# A nanobody on the glyoxalase family protein of *Teredinibacter turnerae*

The target surface covered here has two different parts. One is a patch of loop and strand residues rich in nonpolar and aromatic groups. The other is a polar, charged stretch near the end of the chain. The target is a glyoxalase family protein from *Teredinibacter turnerae*, and the sequence used may be one domain of it. The binder is a nanobody, a single antibody domain.

Target sequence: MKAYLEHLNIHVTQLDAIAEFISTAIPAFKVRFDSGTSCDERWLHIGDEQHYFALYQATEAANARKNYGNTPGLNHVGIVVEEEVANLRKRLLKAGYTETTIENFHPARKRIYFADPDGNDWEFIQYLHADPVLRNSYDDAKTN

Starting nanobody: EVQLVESGGGLVQAGGSLRLSCVASGILNPNYGYAWYRQPPGNERDWVATIHKERTWYADSVKGRFTVSRDNAKNTLYLQMNSLEPEDTATYYCWDYDDDIWGQGTLVTVSS

Backbone model:
């Protein structure tokens, strides 16, 4: 397949705080470009050589959308990590972020969820197997 | 920190059965997931079976032959292995999914 998810573009109310959340959660992600004061609406790209988030500073306070509500929109962003999620969890809790994880057991992956400073929900996934059949299984009971 | 110790490995003829045990030094947490992995000689560690609460999952190569279970009163995880084949020869490990703790392993050798 020749297409892949390269970036998300999101408005944020706390541009530097969101960028700090992303770099804390994903240490390989760095600010690639920061528009600074040269634009009416400040923006930056934070990522690696392949993937990034485009963060745009909202110029007015707006009511945050409620995640998982009945309003159309994104509920969370999912990121695969190559470290033990227990270590990531400790790092994010030490940095003062709020965990939003609920029961989510899966035999082939571990998942944790955290809210960023704007209340957006982020999912971090550690896969336990390389086999795509195991990694992507949707069957709660089909493997007995 | 909880320690996991496997036992019950040994030499068995093809078609035979073995039951492996994994004893936790503390409590086998009823909300945690636990798994069996195996490492055939000269190969990487392969997933065998997982148990979480009352749910179980099995690798295709062992479905219908192996059964994972737990006895919380004895803090013990079990792997019942039936209809053993020479390809089941490996060191078998138990694993605590939530705390990322491995046992030391128990060797199973299936002769033809």
């Amino acid at each position: 397949m020749k297409a892949y998810l390269e970036h998300l573009n999101i408005h944020v109310t706390q541009l530097d705080a969101i960028a700090e959340f992303i770099s804390t959660a994903i240490p390989a992600f760095k600010v690639r470009f920061d528009s600074g004061t040269s634009c009416d609406e400040r923006w930056l790209h934070i990522g690696d050589e392949q993937h990034y988030f485009a963060l745009y500073q909202a110029t007015e306070a707006a009511n945050a959308r409620k995640n998982y509500g009945n309003t159309p929109g994104l509920n969370h962003v999912g990121i695969v990590v190559e470290e033990e999620v227990a270590n990531l969890r400790k790092r994010l809790l030490k940095a003062g972020y709020t965990e939003t994880t609920i029961e989510n057991f899966h035999p082939a992956r571990k998942r944790i969820y955290f809210a960023d400073p704007d209340g957006n929900d982020w999912e971090f996934i550690q896969y336990l197997h390389a086999d795509p059949v195991l990694r992507n299984s949707y069957d709660d009971a089909k493997t007995n | 920190e909880v320690q996991l110790v496997e036992s019950g490995g040994g030499l068995v003829q093809a078609g035979g059965s073995l039951r492996l045990s994994c004893v936790a030094s503390g409590i086998l947490n009823p909300n945690y997931g636990y798994a069996w992995y195996r490492q055939p000689p000269g190969n990487e560690r392969d997933w065998v079976a997982t148990i979480h609460k009352e749910r179980t999952w099995y690798a295709d190569s062992v479905k219908g032959r192996f059964t994972v279970s737990r006895d919380n009163a004895k803090n013990t995880l079990y792997l019942q292995m039936n209809s053993l084949e020479p390809e089941d020869t490996a060191t078998y490990y138990c694993w605590d999914y939530d705390d990322d703790i491995w046992g030391q392993g128990t060797l199973v050798t299936v002769s033809s």

Both chains are numbered sequentially, so nanobody positions do not follow an antibody numbering scheme.

On the target, Phe105 and Pro107 form the middle of the nonpolar patch, with Lys110, Leu128, His129 and Leu134 around them. Glu84 adds a negative charge at one edge. The tail stretch runs from Asp139 to Asn144 and carries both acidic residues and the basic Lys142.

The starting nanobody meets the patch with Trp95 and Tyr97 from CDR3, Thr50, His52 and Trp57 from CDR2, and the framework residues Tyr37 and Trp47. Its Arg55 forms a salt bridge with target Asp140, Tyr58 rests on target Asn144, and Asp100 sits close to target Glu84, two negative charges side by side.

Structures and outcomes alike are computed, not measured: the effect of each change is read from how confidently a structure prediction model builds the interface. Whether any of these designs binds in reality is unknown.

## Y58D and D100N

This mutant changes the end of CDR2 and the tip of CDR3. The pair is predicted to boost binding, and both swaps are carried forward.

Tyr58 had been lying against target Asn144; Asp58 instead forms a salt bridge with target Lys142. In CDR3, Asp100 had faced target Glu84 with like charge, whereas Asn100 stays in contact and hydrogen-bonds to it. Both swaps plausibly help by improving the match of charge, though they were made together and cannot be ranked. Binder Glu54 also gains a backbone-to-backbone hydrogen bond with target Asn144.

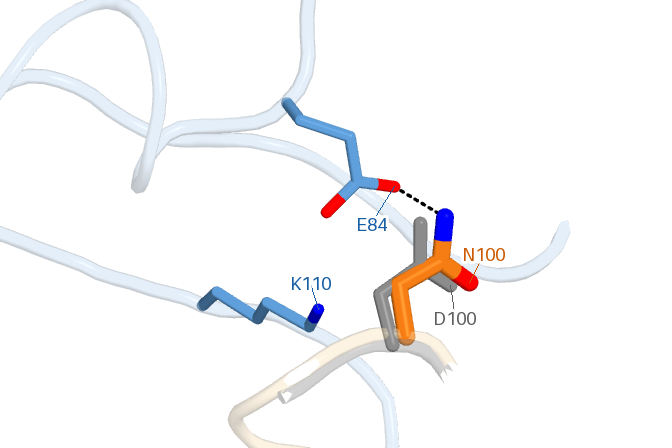
D100N in close-up, with the old side chain gray, the new one orange, and target Glu84 and Lys110 blue. These views use one predicted model apiece and draw its polar contacts as dashes; the text goes by what most predictions agree on, which may be fewer bonds.

## T50S and T56Y

Both swaps are in CDR2, one facing the nonpolar patch and the other facing the tail. Together they are predicted to boost binding, and the running best now includes them.

Ser50 keeps Thr50's contact with target Phe105 but gives up the one with Pro107, which the binder's Trp47 now reaches. Tyr56 preserves the backbone pairing with target Lys142 that Thr56 had, and its side chain adds contact with Lys142, Thr143 and Asn144. The larger aromatic surface of Tyr56 is a likely contributor, although neither swap was tested alone.

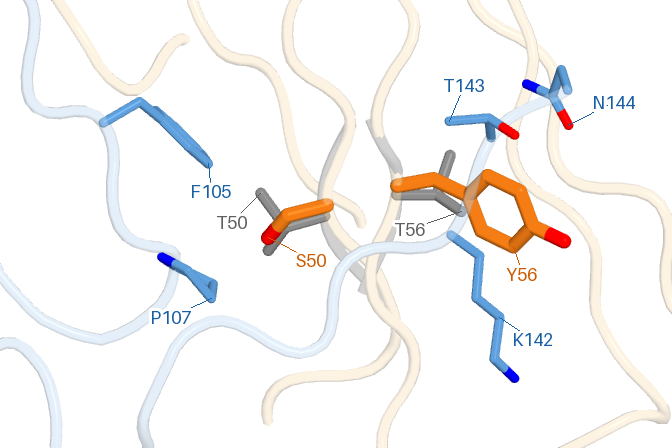
T56Y and T50S beside target Phe105, Pro107, Lys142, Thr143 and Asn144.

## S50Y and E54G

This mutant puts a large aromatic residue at position 50 and removes the side chain at position 54. It is predicted to diminish binding, so Ser50 and Glu54 stay.

Tyr50 looks well connected: it touches target Phe105 and Pro107, and hydrogen-bonds to the backbone of Pro107 and to His129. Yet binder Tyr37 loses its hydrogen bond and its packing with His129, and Trp47 loses Pro107. The bulk of Tyr50 may be displacing neighbors that already served this area. Position 54 has only light contact with the target tail before and after, so its share is unclear.

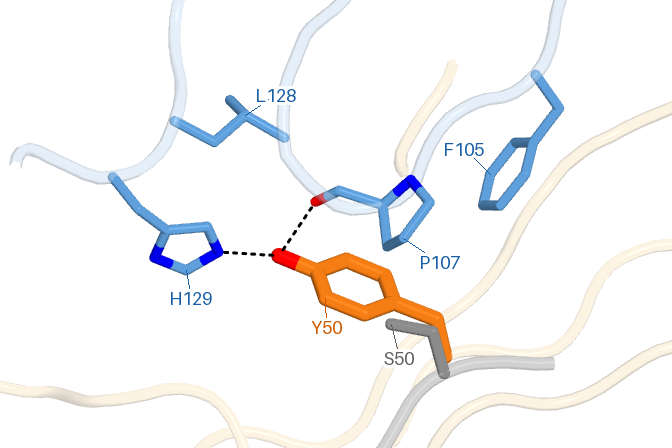
S50Y shown with target Phe105, Pro107, Leu128 and His129.

## H52N and Y97R

One swap is in CDR2 and the other in the middle of CDR3. The mutant is predicted to diminish binding severely, and neither swap is kept.

In the running best, His52 lies against target Glu103 and Phe105. Tyr97 does much more: it covers Phe105, Arg109, Lys110 and Leu128, its side chain hydrogen-bonds to the backbone of His106 and Arg109, and its own backbone bonds to Lys110. The model cannot place this mutant reliably, so there are no new contacts to interpret. A plausible problem is that Arg97 replaces an aromatic ring with a positive charge close to target Arg109 and Lys110.

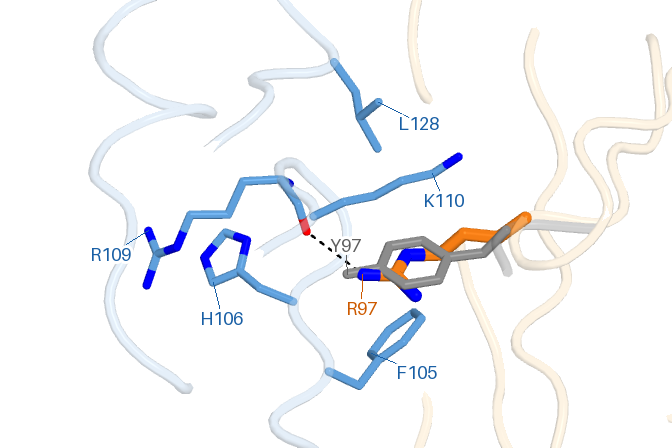
Y97R near target Phe105, His106, Arg109, Lys110 and Leu128.

## G33P, I51V and W95F

The three swaps fall in CDR1, CDR2 and CDR3, in that order. Combined, they are predicted to diminish binding, and the running best is unchanged.

Pro33 makes fuller contact with target Phe105 than Gly33 did. Val51 loses the faint contacts Ile51 had with Phe105 and Asn144. At position 95, Trp had covered target Lys110 and Leu128, while Phe no longer holds either one. The smaller ring may simply cover too little, but the mutant does not isolate that swap. Tyr97 also shifts, trading its bonds to the backbone of His106 and Arg109 for one to Pro107.

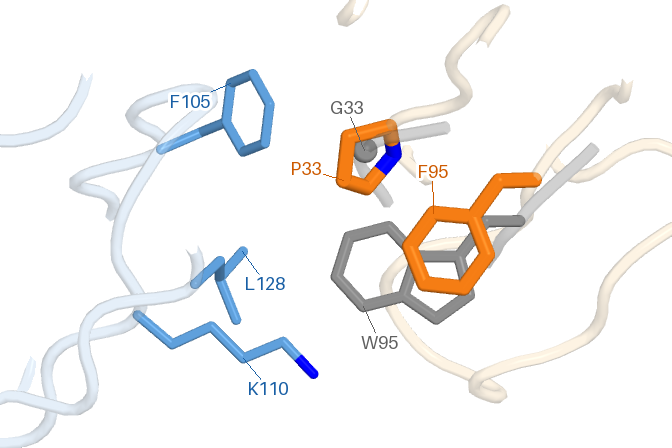
W95F and G33P with target Phe105, Lys110 and Leu128.

## G33A and H52L

Here a small nonpolar residue enters CDR1 and a larger one replaces the histidine in CDR2. The mutant is predicted to diminish binding; Gly33 and His52 remain.

Ala33 gains contact with target Phe105. Leu52 also keeps Phe105 but leaves Glu103, which His52 had touched. Nonpolar leucine may be a poorer neighbor than histidine for that acidic residue. Elsewhere, binder Arg55 loses a salt bridge with target Asp139, and Tyr97 loses its bond to the backbone of His106. The contacts do not show which change matters most.

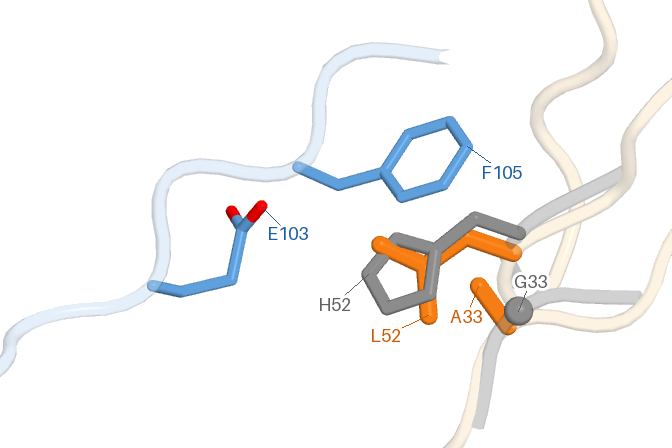
H52L and G33A beside target Glu103 and Phe105.

## G33K, Y56F and Y97N

This mutant adds a positive charge in CDR1, removes a hydroxyl in CDR2 and removes an aromatic ring in CDR3. It is predicted to diminish binding by a wide margin, and all three swaps are dropped.

Gly33 had only grazed target Phe105. Tyr56 had joined its backbone to that of Lys142 and covered Lys142, Thr143 and Asn144, while Tyr97 held its broad set of contacts around Phe105 and Lys110. The mutant has no dependable modelled position from which to read replacements. Asn97 is polar but lacks the ring that covered this patch, a likely part of the loss.

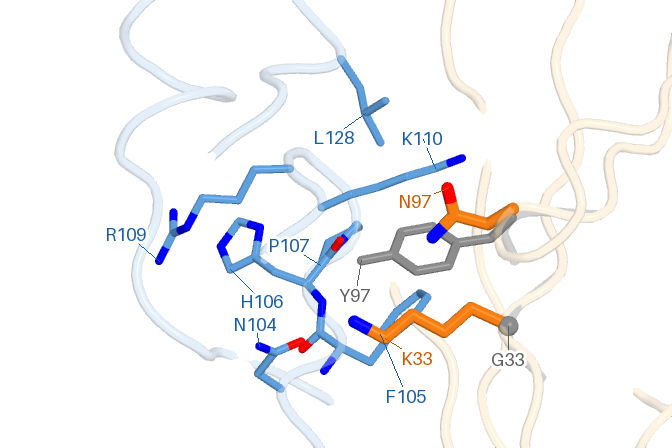
Y97N and G33K, with the mutant laid onto the earlier design's pose, near target Asn104, Phe105, His106, Pro107, Arg109, Lys110 and Leu128.

## W57F, Y97F and N100T

Two aromatic residues become phenylalanine, and the asparagine at the CDR3 tip becomes threonine. The outcome is a large predicted drop: this mutant is expected to diminish binding far below the running best, which stands.

Trp57 had rested on target Phe105, Pro107 and Ala141 and hydrogen-bonded to Asp139. Tyr97 had combined ring contacts with bonds to the backbone of His106 and Arg109, and Asn100 had bonded to Glu84. Phenylalanine keeps a ring at 57 and 97 but has no polar group for side-chain hydrogen bonds, which may explain part of the loss. The mutant's placement is too uncertain to show more.

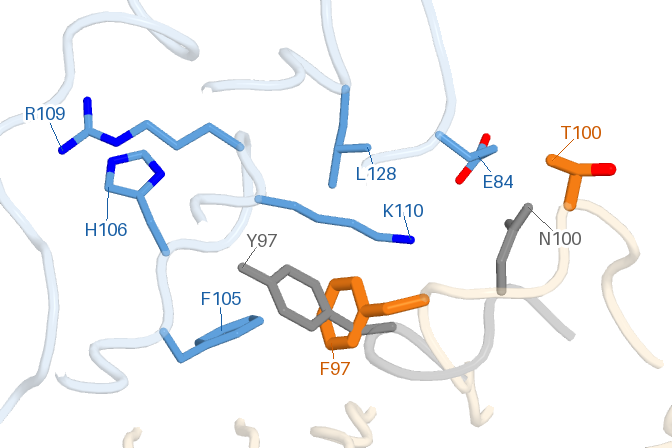
Y97F and N100T with target Glu84, Phe105, His106, Arg109, Lys110 and Leu128.

## Y56T and N100D

Both swaps restore residues from the starting nanobody. The mutant is predicted to diminish binding, so Tyr56 and Asn100 are retained.

Thr56 keeps the backbone pairing with target Lys142 and adds a side-chain hydrogen bond to that residue's backbone, but it gives up the packing across Lys142, Thr143 and Asn144. Asp100 still touches Glu84, now with like charge in place of a hydrogen bond. Lost aromatic cover and the returned charge clash are both reasonable causes, and this pair cannot separate them.

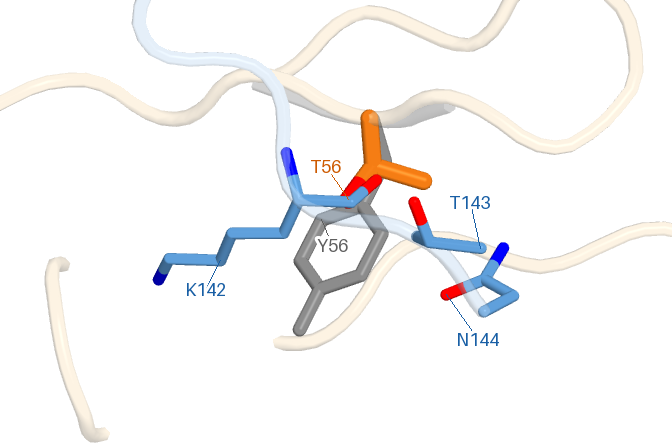
Y56T next to target Lys142, Thr143 and Asn144.

## Y32H, G33P and R55G

Two neighboring CDR1 residues change, and a charged CDR2 side chain is removed. The trio is predicted to boost binding, and all three swaps join the running best.

Position 32 has no lasting contact with the target in either form. Pro33 settles against target Phe105. Gly55 gives up Arg55's salt bridge with Asp139 and its packing on Ala141, keeping only slight contact with Ala141 and Lys142. Meanwhile Trp57 gains a hydrogen bond to the backbone of Asp139, and Tyr97 exchanges its bonds to the backbone of His106 and Arg109 for one to Pro107, which it also covers. The added nonpolar contact from Pro33 may help, but the contacts do not settle why losing a salt bridge is tolerated.

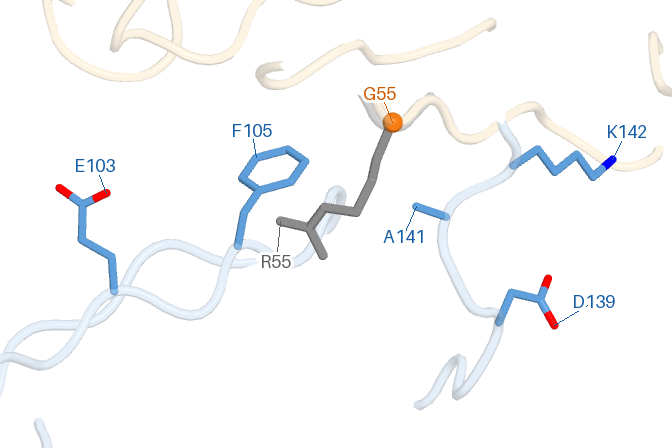
R55G near target Glu103, Phe105, Asp139, Ala141 and Lys142.

## G55A and D58R

This mutant adds a methyl group at position 55 and reverses the charge at position 58. It is predicted to diminish binding, leaving Gly55 and Asp58 in place.

Ala55 has the same light contact with target Ala141 and Lys142 as Gly55. Asp58, however, had a salt bridge with Lys142, and Arg58 makes no lasting contact. Repulsion between two positive charges is a likely factor. Trp57 also loses its bond to the backbone of Asp139 and its contact with Asp140.

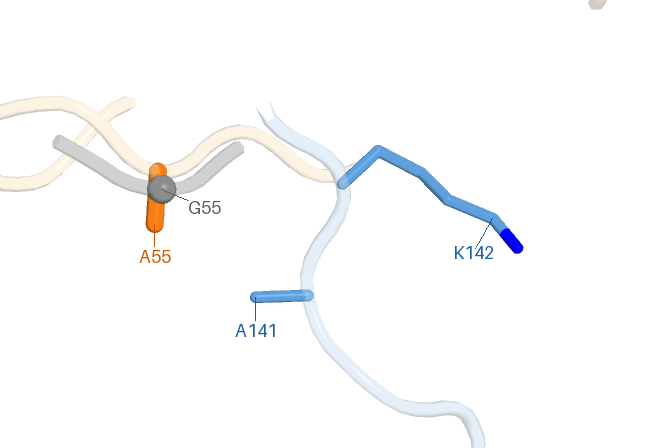
G55A beside target Ala141 and Lys142.

## Y56L and Y97V

Both tyrosines give way to aliphatic residues. The mutant is predicted to diminish binding drastically, and both tyrosines stay.

Tyr56 had covered target Lys142, Thr143 and Asn144 as well as pairing through its backbone. Tyr97 had covered Phe105, Pro107, Lys110 and Leu128, with hydrogen bonds to the backbone of Pro107 and, from its own backbone, to Lys110. Leucine and valine offer neither an aromatic ring nor a hydroxyl, a plausible handicap at both sites. Without a trustworthy modelled position, the damage cannot be divided between them.

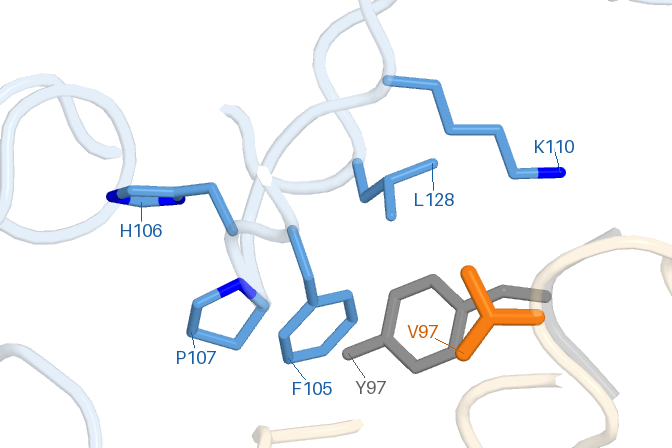
Y97V with target Phe105, His106, Pro107, Lys110 and Leu128.

## H52R and Y56V

These two CDR2 swaps leave Tyr97 untouched. Even so, the mutant is predicted to diminish binding greatly, and the running best does not change.

His52 had rested on target Phe105, and Tyr56 had covered the tail from Lys142 to Asn144. Val56 is smaller and has no ring, so it probably covers that tail less well. Arg52 brings a larger, charged side chain to a nonpolar contact. The model gives no reliable placement, so which swap does more harm remains open.

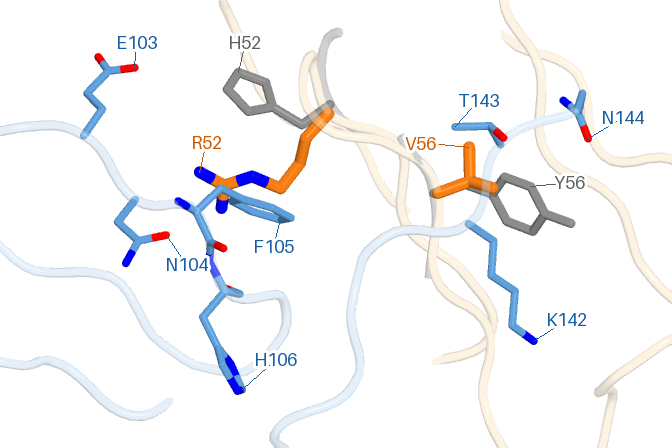
H52R and Y56V, with the mutant laid onto the earlier design's pose, near target Glu103, Asn104, Phe105, His106, Lys142, Thr143 and Asn144.

## D58Y and D99E

The first swap returns the starting residue at position 58; the second lengthens an acidic side chain in CDR3. Together they are predicted to diminish binding, and neither is adopted.

Tyr58 lies against target Lys142 but cannot replace the salt bridge made by Asp58, a likely cost. Position 99 has no lasting target contact in either form. Around them, Trp57 loses its bond to the backbone of Asp139 and its contact with Asp140, and binder Asp60 comes close to Asp139, placing like charges together.

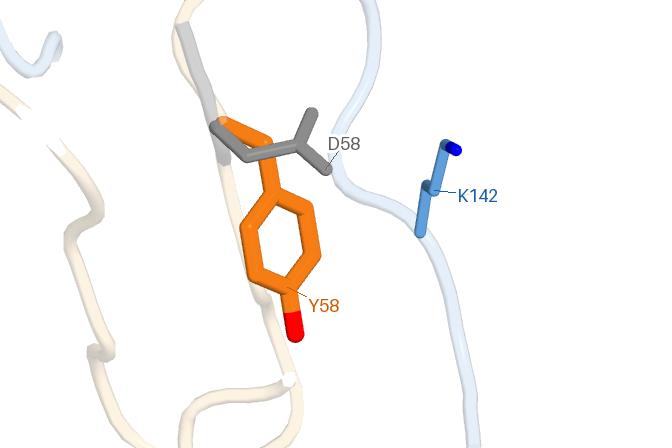
D58Y next to target Lys142.

## P33L and Y97V

This mutant exchanges one nonpolar residue for another in CDR1 and replaces the central CDR3 tyrosine with valine. It is predicted to diminish binding very strongly, so Pro33 and Tyr97 stay.

Pro33 had rested on target Phe105, and Tyr97 had linked Phe105, Pro107, Lys110 and Leu128. Val97 lacks both the ring and the hydroxyl, which may account for much of the loss. Leu33 could contribute too, since the mutant cannot be placed with confidence.

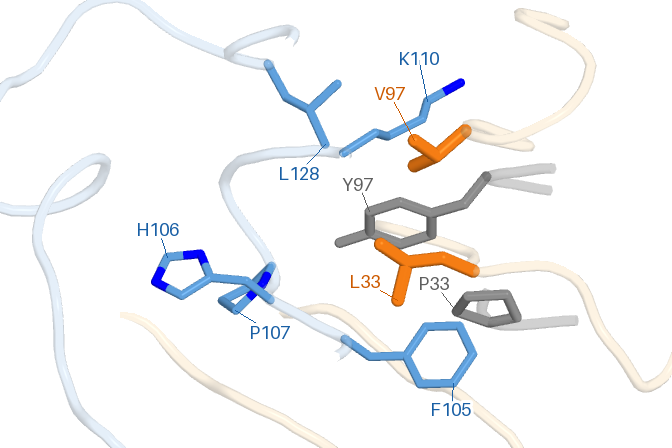
Y97V and P33L with target Phe105, His106, Pro107, Lys110 and Leu128.

## The best design

The overall best is the mutant that introduced Y32H, G33P and R55G on top of Y58D, D100N, T50S and T56Y. Its predicted gain over the starting nanobody is large, while confidence in its modelled interface is moderate.

Final nanobody: EVQLVESGGGLVQAGGSLRLSCVASGILNPNHPYAWYRQPPGNERDWVASIHKEGYWDADSVKGRFTVSRDNAKNTLYLQMNSLEPEDTATYYCWDYDDNIWGQGTLVTVSS

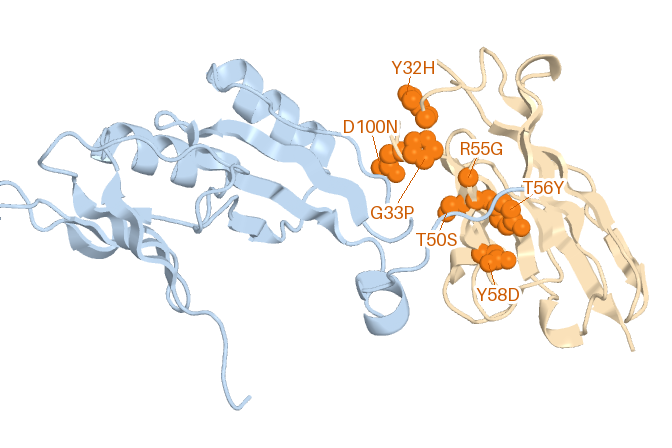
The whole final complex, with the target pale blue, the binder pale orange, and the side chains that differ from the start shown as orange spheres.

## What this target wants from a binder

The predictions favor an aromatic center aimed at target Phe105, Pro107, Lys110 and Leu128. Tyr97 is the most consistent part of it: every mutant that replaced it, with Arg, Asn, Phe or Val, fell far behind, though always alongside other swaps. A ring that can also hydrogen-bond is the best-supported choice. Trp95 and Trp57 are worth keeping as well, though the evidence for each comes from a single combined mutant.

Around that center, size matters. Ser50 is favored over Tyr50, whose new contacts came with losses at Tyr37 and Trp47. His52 is the safest choice at its position, since Asn, Leu and Arg all appeared in weaker mutants. Pro33 belongs to the best design but also appeared in a weaker one, so its benefit depends on context or on its partners.

Toward the target's tail, the predictions favor Tyr56 to cover Lys142, Thr143 and Asn144, and an acidic residue at 58 to pair with Lys142. Arg58 and Tyr58 both lost that salt bridge in weaker mutants. Gly55 is acceptable despite the salt bridge given up with Arg55, so not every charged contact here is worth defending. Near Glu84, neutral Asn100 is a sensible choice over Asp100, although it was only ever tested with other swaps and is not among the final model's main contacts.

What to avoid is like charge facing Glu84 or Lys142, loss of the aromatic side chains at 56 and 97, and added bulk at 50. The most useful next tests would be single swaps at 33, 52, 55 and 100, where combined changes leave the most doubt.